Side-chain preferences of a minibinder against a helix-turn-helix regulator

A tyrosine projecting from a helix is the most distinctive residue of the site considered here, on a helix-turn-helix transcriptional regulator from Streptomycetaceae. Its partner is a minibinder of 63 residues in three helices. Every effect on binding described below, like every structure, is predicted by computation rather than measured.

Target sequence: MPAEQATDHRSGLLPFVDEDPTCGPPLEVDPLPRERAEALARSVKGIADPTRLQILSVLLAAPDGEACVCDMTPLLDLAQPTVSYHMKILVSTGLVSRRKRGTWAWYAVRPEQRAVLDALIWGEGEGEGPAEA

Starting design: DDGLREAELIELAVEVAARRGGPRMPAEVLRRIEDRIDRMEDGDYEAFRAFLEDLLREVRAAA

The two are predicted to dock like this:
């Protein structure tokens, strides 16, 4: 709600009549801090890709919360370097972590990103759950 | 948008290499791309894209 403004009734002997500046009084809100908006934009860019959304869905559903590229290539029907490249992007944008385990690199959704990504991908809270057929 | 271009170039290079009919070409292309991804550092994506464009030209010219 906009705050009422008190005008100086006698300042300078002349009352000022507000020019109608635009369509209404200015909003009195604080926008999302710039740094946070930039971080969110990077995360959104990291997920604005059908393949990367599929990868994230696989990582979220994985029994141990992680998977390697070799597990994902047959699921996605993509060449291994293509999946490796998408993983590089997801790691660089802060959505996914990478660790080497033996000769293979393993990937997991970072814990701080898990709830929001789970809600984005699976969360249909208001309507029905997914069709169980 | 930009990520789709690199991923599309990778798939295309692999596809064209597979169509040549030689058994060594697809494996060589896969290996070169994976090696390049392994060596990437943060902020190296412009160089990676250039590498992919050059590789695609090589694979097409050898056809």
């Amino acid at each position: 709600m906009p705050a009422e403004q008190a005008t100086d009734h006698r300042s300078g002997l002349l009352p000022f009549v507000d020019e109608d500046p635009t369509c209404g009084p200015p909003l009195e809100v604080d926008p999302l801090p710039r740094e946070r908006a930039e971080a969110l934009a990077r995360s959104v860019k990291g997920i604005a890709d059908p393949t990367r959304l599929q990868i994230l869905s696989v990582l979220l559903a994985a029994p141990d919360g992680e998977a390697c590229v070799c597990d994902m290539t047959p699921l996605l029907d993509l060449a291994q370097p293509t999946v490796s490249y998408h993983m590089k992007i997801l790691v660089s944008t802060g959505l996914v972590s990478r660790r080497k385990r033996g000769t293979w690199a393993w990937y997991a959704v970072r814990p701080e990103q898990r709830a929001v990504l789970d809600a984005l991908i699976w969360g249909e809270g208001e309507g029905e759950g997914p069709a169980e057929a | 948008d930009d990520g789709l271009r690199e991923a599309e170039l990778i798939e295309l290079a692999v596809e064209v290499a597979a169509r040549r009919g030689g058994p060594r070409m697809p494996a060589e292309v896969l290996r070169r791309i994976e090696d390049r991804i392994d060596r990437m550092e943060d902020g190296d994506y412009e160089a990676f894209r250039a590498f992919l464009e050059d590789l695609l030209r090589e694979v097409r010219a050898a056809a």

In the starting complex, that tyrosine, target Y85, is surrounded by binder residues E6, I10, I37, Y45 and F48. One turn away, target P81 meets binder I10, L30, I33, E34 and I37, while binder E11 and E34 form hydrogen bonds to its neighbours. Each variant makes one edit to the best design so far and is compared with that design.

The edit P26R, in binder helix 2, is predicted to strengthen binding. Neither proline nor arginine keeps a steady contact with the target, so the contacts do not explain the gain. Replacing proline may favor the local helical conformation. R26 is carried forward.

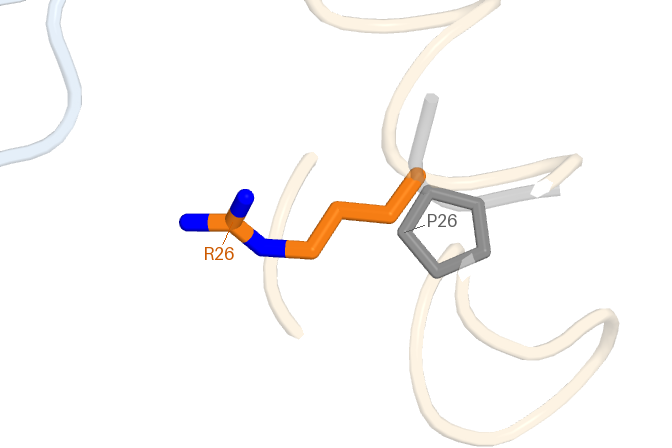
P26R, with the old side chain in gray and the new one in orange; target residues, blue in close-ups, are too distant to appear here. Throughout, dashed lines are the polar contacts of just the one model drawn; the discussion ignores those that don't recur across predictions.

With D2A, predicted binding is essentially unchanged. The position lies in the binder's opening loop, where neither residue engages the target, and its charge seems to matter little. D2 stays.

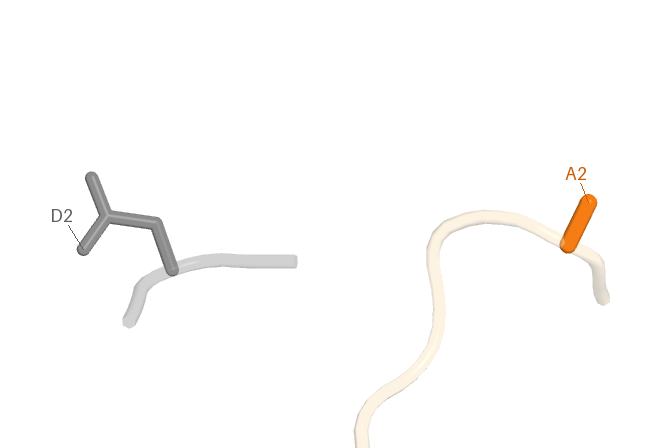
D2A, with the old binder laid onto the new pose and no target residue near enough to draw.

The A7L variant ranks lower. In helix 1, alanine rests against target H86, and leucine reaches Y85 as well. Although binder E34 gains a contact with target Q80, binder I10 loses target T82, and E11 loses both its contact with target L78 and its hydrogen bond to the A79 backbone. The added bulk appears to unseat its neighbours.

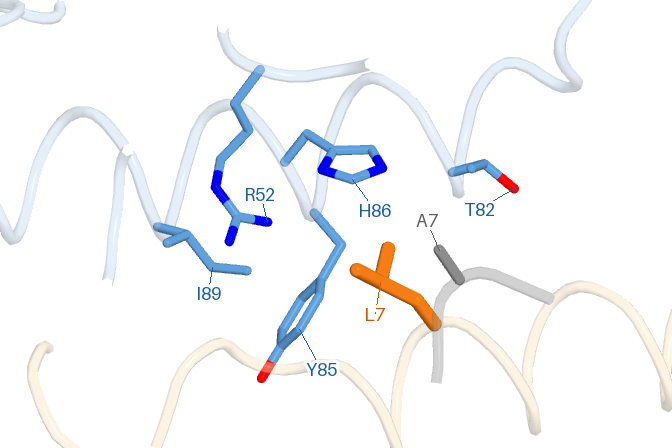
A7L beside target R52, T82, Y85, H86 and I89.

I33Y is predicted to destabilize the complex greatly. The isoleucine, in helix 2, lies against target P81, whereas the tyrosine variant cannot be placed reliably on the target. A large ring with a polar tip probably does not fit beside the rigid proline.

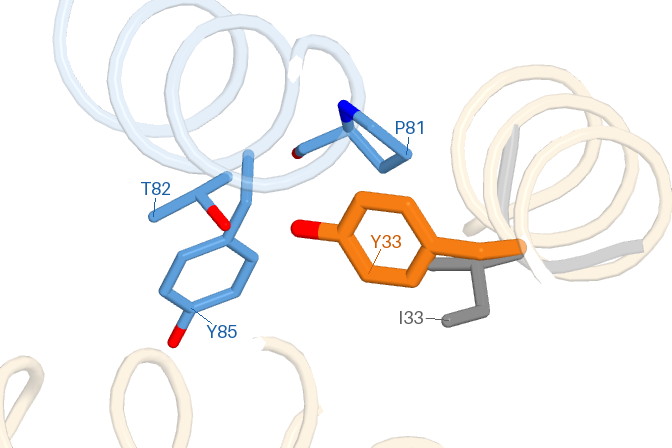
I33Y laid onto the earlier design's pose, with target P81, T82 and Y85.

Predicted binding is sharply reduced by A7V. Alanine's contact with target H86 gives way to a complex with no dependable arrangement. Valine is smaller than leucine yet fares worse, perhaps because it branches next to the backbone and cannot turn its bulk aside.

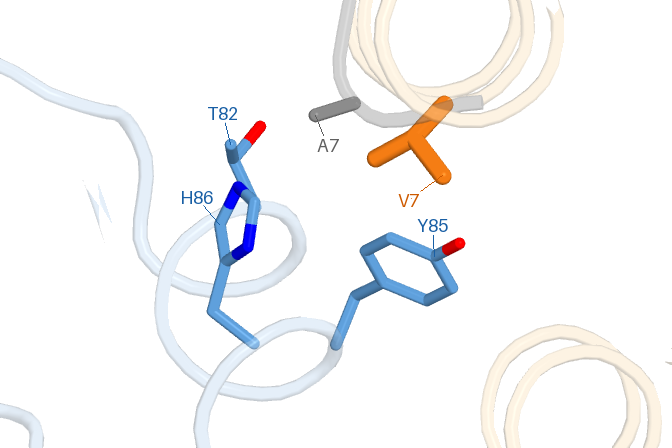
A7V with target T82, Y85 and H86.

The E34H variant is predicted to bind far more weakly. From helix 2, glutamate hydrogen-bonds to target Q80 and S84 and leans on P81, while histidine only grazes P81. Binder I37 also loses contact with target S84, and binder Y45 with target I89. The ring apparently cannot bridge two hydrogen-bond donors as the carboxylate does.

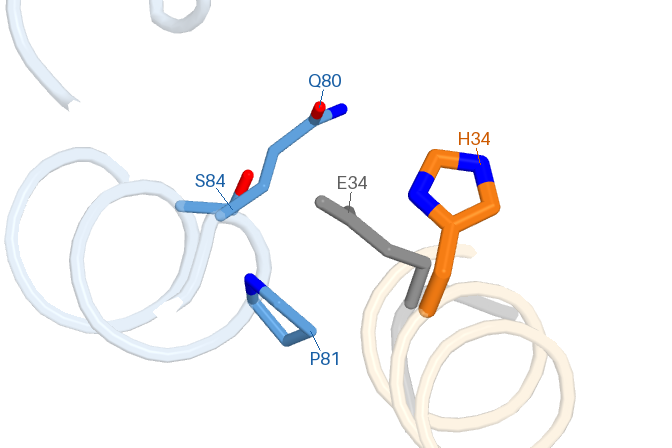
E34H with target Q80, P81 and S84.

A7T is predicted to weaken binding. Threonine touches target T82 and Y85 in addition to H86, so wider contact brings no benefit here. Leucine, valine and threonine all fall below alanine, which suggests a cramped position. Threonine's hydroxyl may make it less costly than the similarly shaped valine among these polar groups.

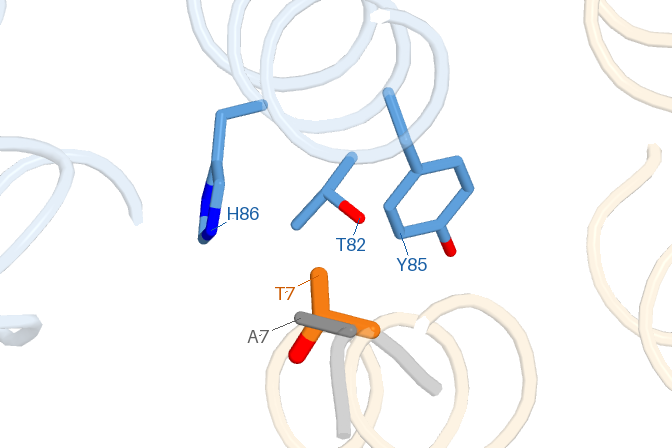
A7T with target T82, Y85 and H86.

With L30A, predicted binding is improved. Both residues contact target P81 from helix 2, so the contacts alone give no reason. One possibility is that the shorter side chain lets the helix settle more comfortably against the proline. The best design so far now carries P26R+L30A.

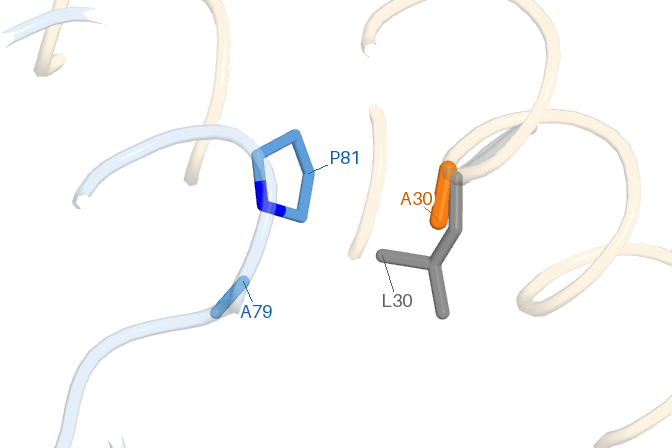
L30A near target A79 and P81.

E34Y ranks lower than that design. Tyrosine lies against target S84, but gives up glutamate's hydrogen bonds to Q80 and S84 and its contact with P81. As with histidine, a ring seems a poor exchange for these polar links, and E34 is kept.

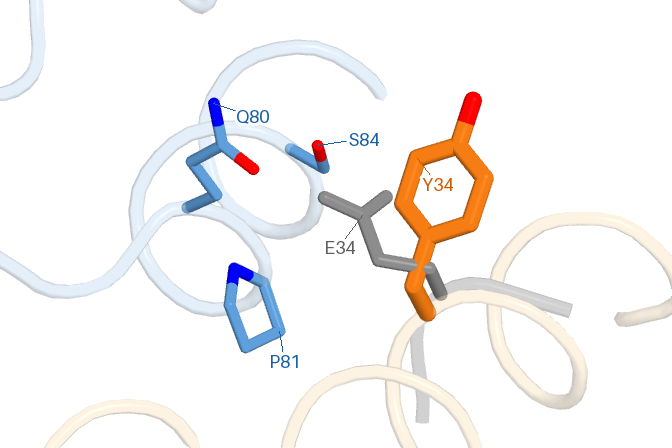
E34Y with target Q80, P81 and S84.

The edit M40D is predicted to weaken binding severely. Methionine, in the loop after helix 2, covers target Y85 and K88 and hydrogen-bonds to K88 through its backbone. With aspartate, no trustworthy binding mode emerges. Although an acid could in principle pair with lysine, nonpolar surface against the tyrosine ring and lysine stem appears more valuable.

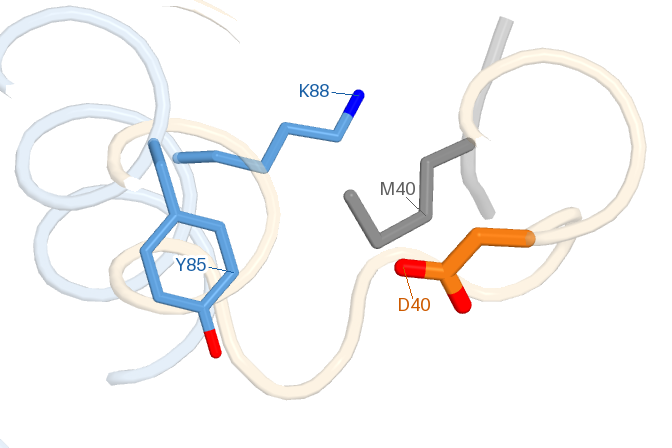
M40D laid onto the earlier design's pose, with target Y85 and K88.

The L4Y variant ranks far lower. Leucine, early in helix 1, only brushes target D49; tyrosine makes no lasting contact, and the binder shifts on the target. Losing so slight a contact hardly explains the result, which may instead reflect the altered placement.

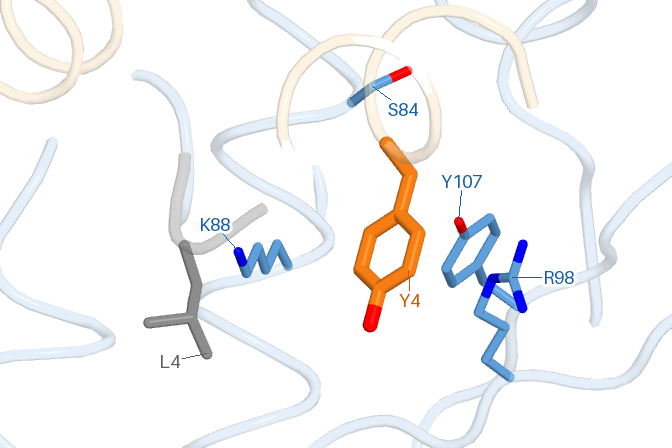
L4Y, with the old binder laid onto the new pose and target S84, K88, R98 and Y107 drawn.

For I37K, predicted binding is greatly reduced. Isoleucine in helix 2 nestles among target S84, Y85 and K88, with a backbone hydrogen bond to K88. Lysine keeps those neighbours and adds a hydrogen bond to S84, but the bond to K88 disappears, as does that between binder E34 and target Q80. A positive charge is probably unwelcome beside K88 and may also disturb E34.

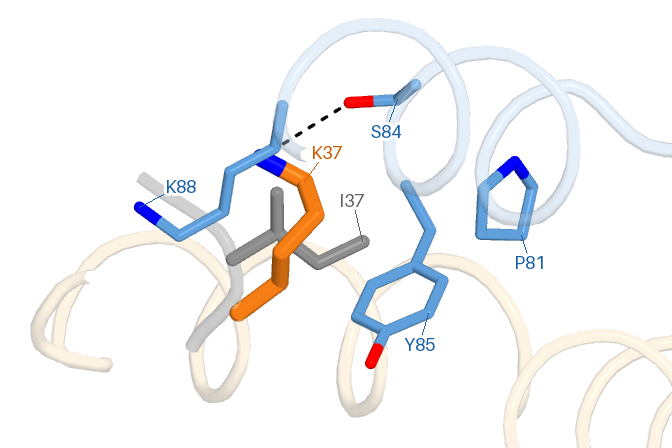
I37K among target P81, S84, Y85 and K88.

E11Y is predicted to destabilize the complex strongly. This helix 1 glutamate contacts target L78 and T82 and hydrogen-bonds to both T82 and the A79 backbone. The tyrosine variant has no well-defined position on the target, plausibly because a bulky phenol cannot reproduce the carboxylate's paired bonds near the start of the target helix.

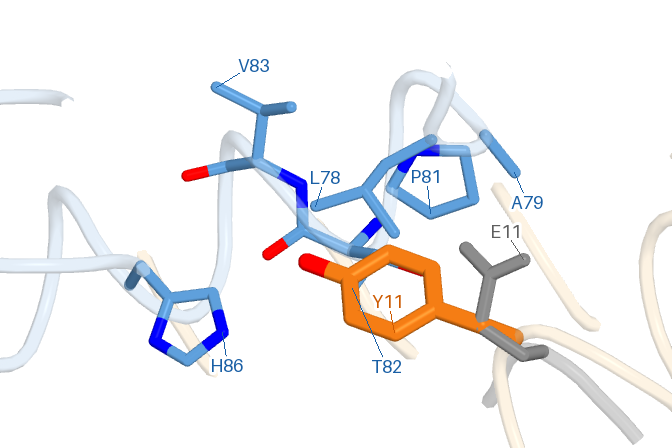
E11Y laid onto the earlier design's pose, with target L78, A79, P81, T82, V83 and H86.

M40W leaves predicted binding about the same. Tryptophan preserves methionine's contacts with target Y85 and K88, including the backbone hydrogen bond. Elsewhere, binder I37 loses its bond to K88, and binder Y45 loses its contact with Y85 and its bond to target S92. Set beside the aspartate result, this suggests that the position tolerates different large nonpolar groups. M40 is retained.

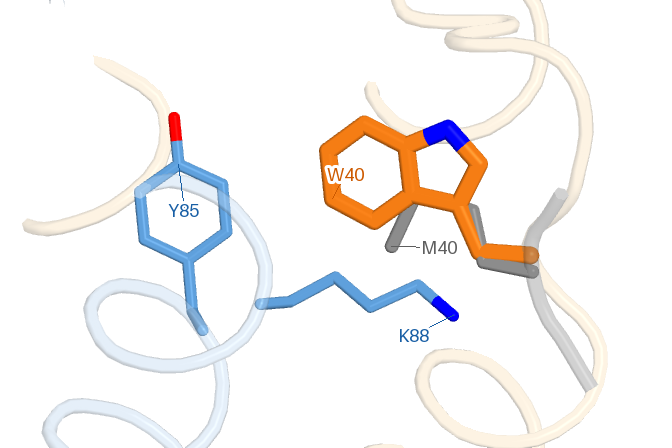
M40W with target Y85 and K88.

The E34Q variant is predicted to bind much more weakly. Glutamate's hydrogen bonds to target Q80 and S84 give way to a complex too uncertain for contacts to be assigned. Because glutamine has nearly the same shape, the result points to a need for the negative charge or for two accepting oxygens. It does not explain why tyrosine costs less.

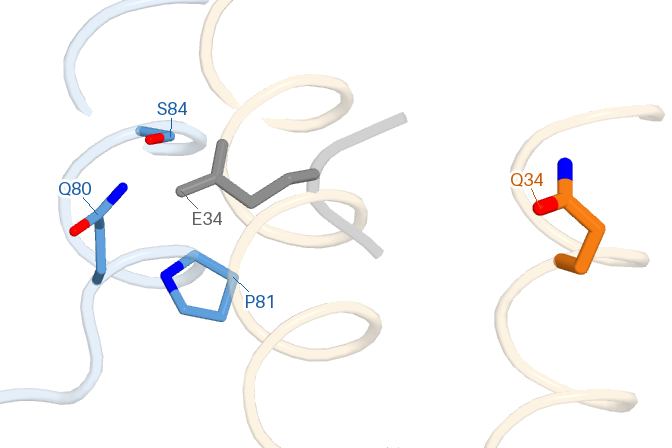
E34Q laid onto the earlier design's pose, with target Q80, P81 and S84.

A18D ranks about level with the best design so far. Neither residue at this helix 1 position holds a contact with the target, consistent with the small effect of adding a charge. The edit is not carried forward.

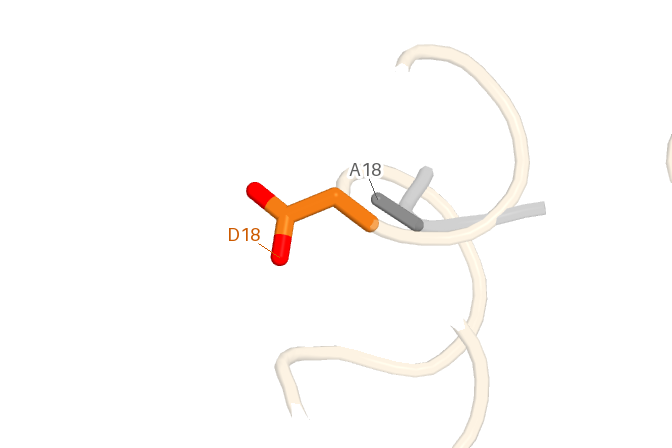
A18D, with no target residue near enough to draw.

The best design overall is P26R+L30A, which is predicted to bind far more tightly than the starting design and has a confidently modelled interface.

Final design: DDGLREAELIELAVEVAARRGGPRMRAEVARRIEDRIDRMEDGDYEAFRAFLEDLLREVRAAA

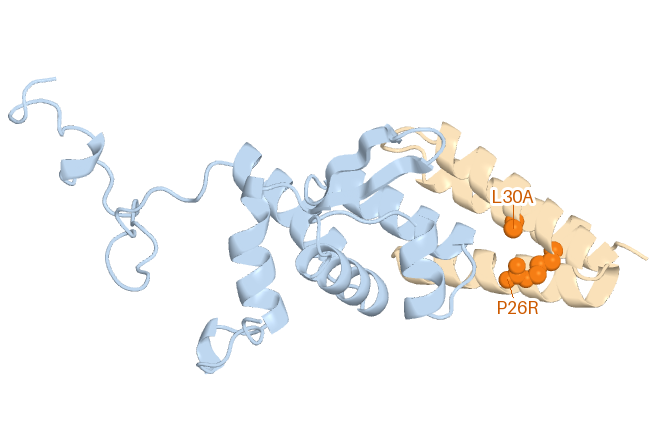
The whole final complex, with the target in pale blue, the binder in pale orange and the side chains from P26R+L30A as orange spheres.

Against this target, the predictions favor a nonpolar surface around target P81 and Y85, flanked by hydrogen-bonding glutamates. Binder I10, I33, I37, M40, Y45 and F48 supply most of that surface. Isoleucine is preferred at 33 and 37, and a large nonpolar residue, methionine or tryptophan, at 40. Binder E11 secures target A79 and T82, binder E34 secures target Q80 and S84, and no replacement tried matches either. The final model also shows a salt bridge from binder D38 to target R98 and a hydrogen bond from binder Y45 to target S92, though neither binder position is tested by an edit.

The predictions further favor alanine at binder positions 7 and 30, and arginine over proline at 26, away from the interface. They count against added bulk at 7, tyrosine at 4 or 33, lysine at 37, aspartate at 40, and loss of the carboxylate at 11 or 34.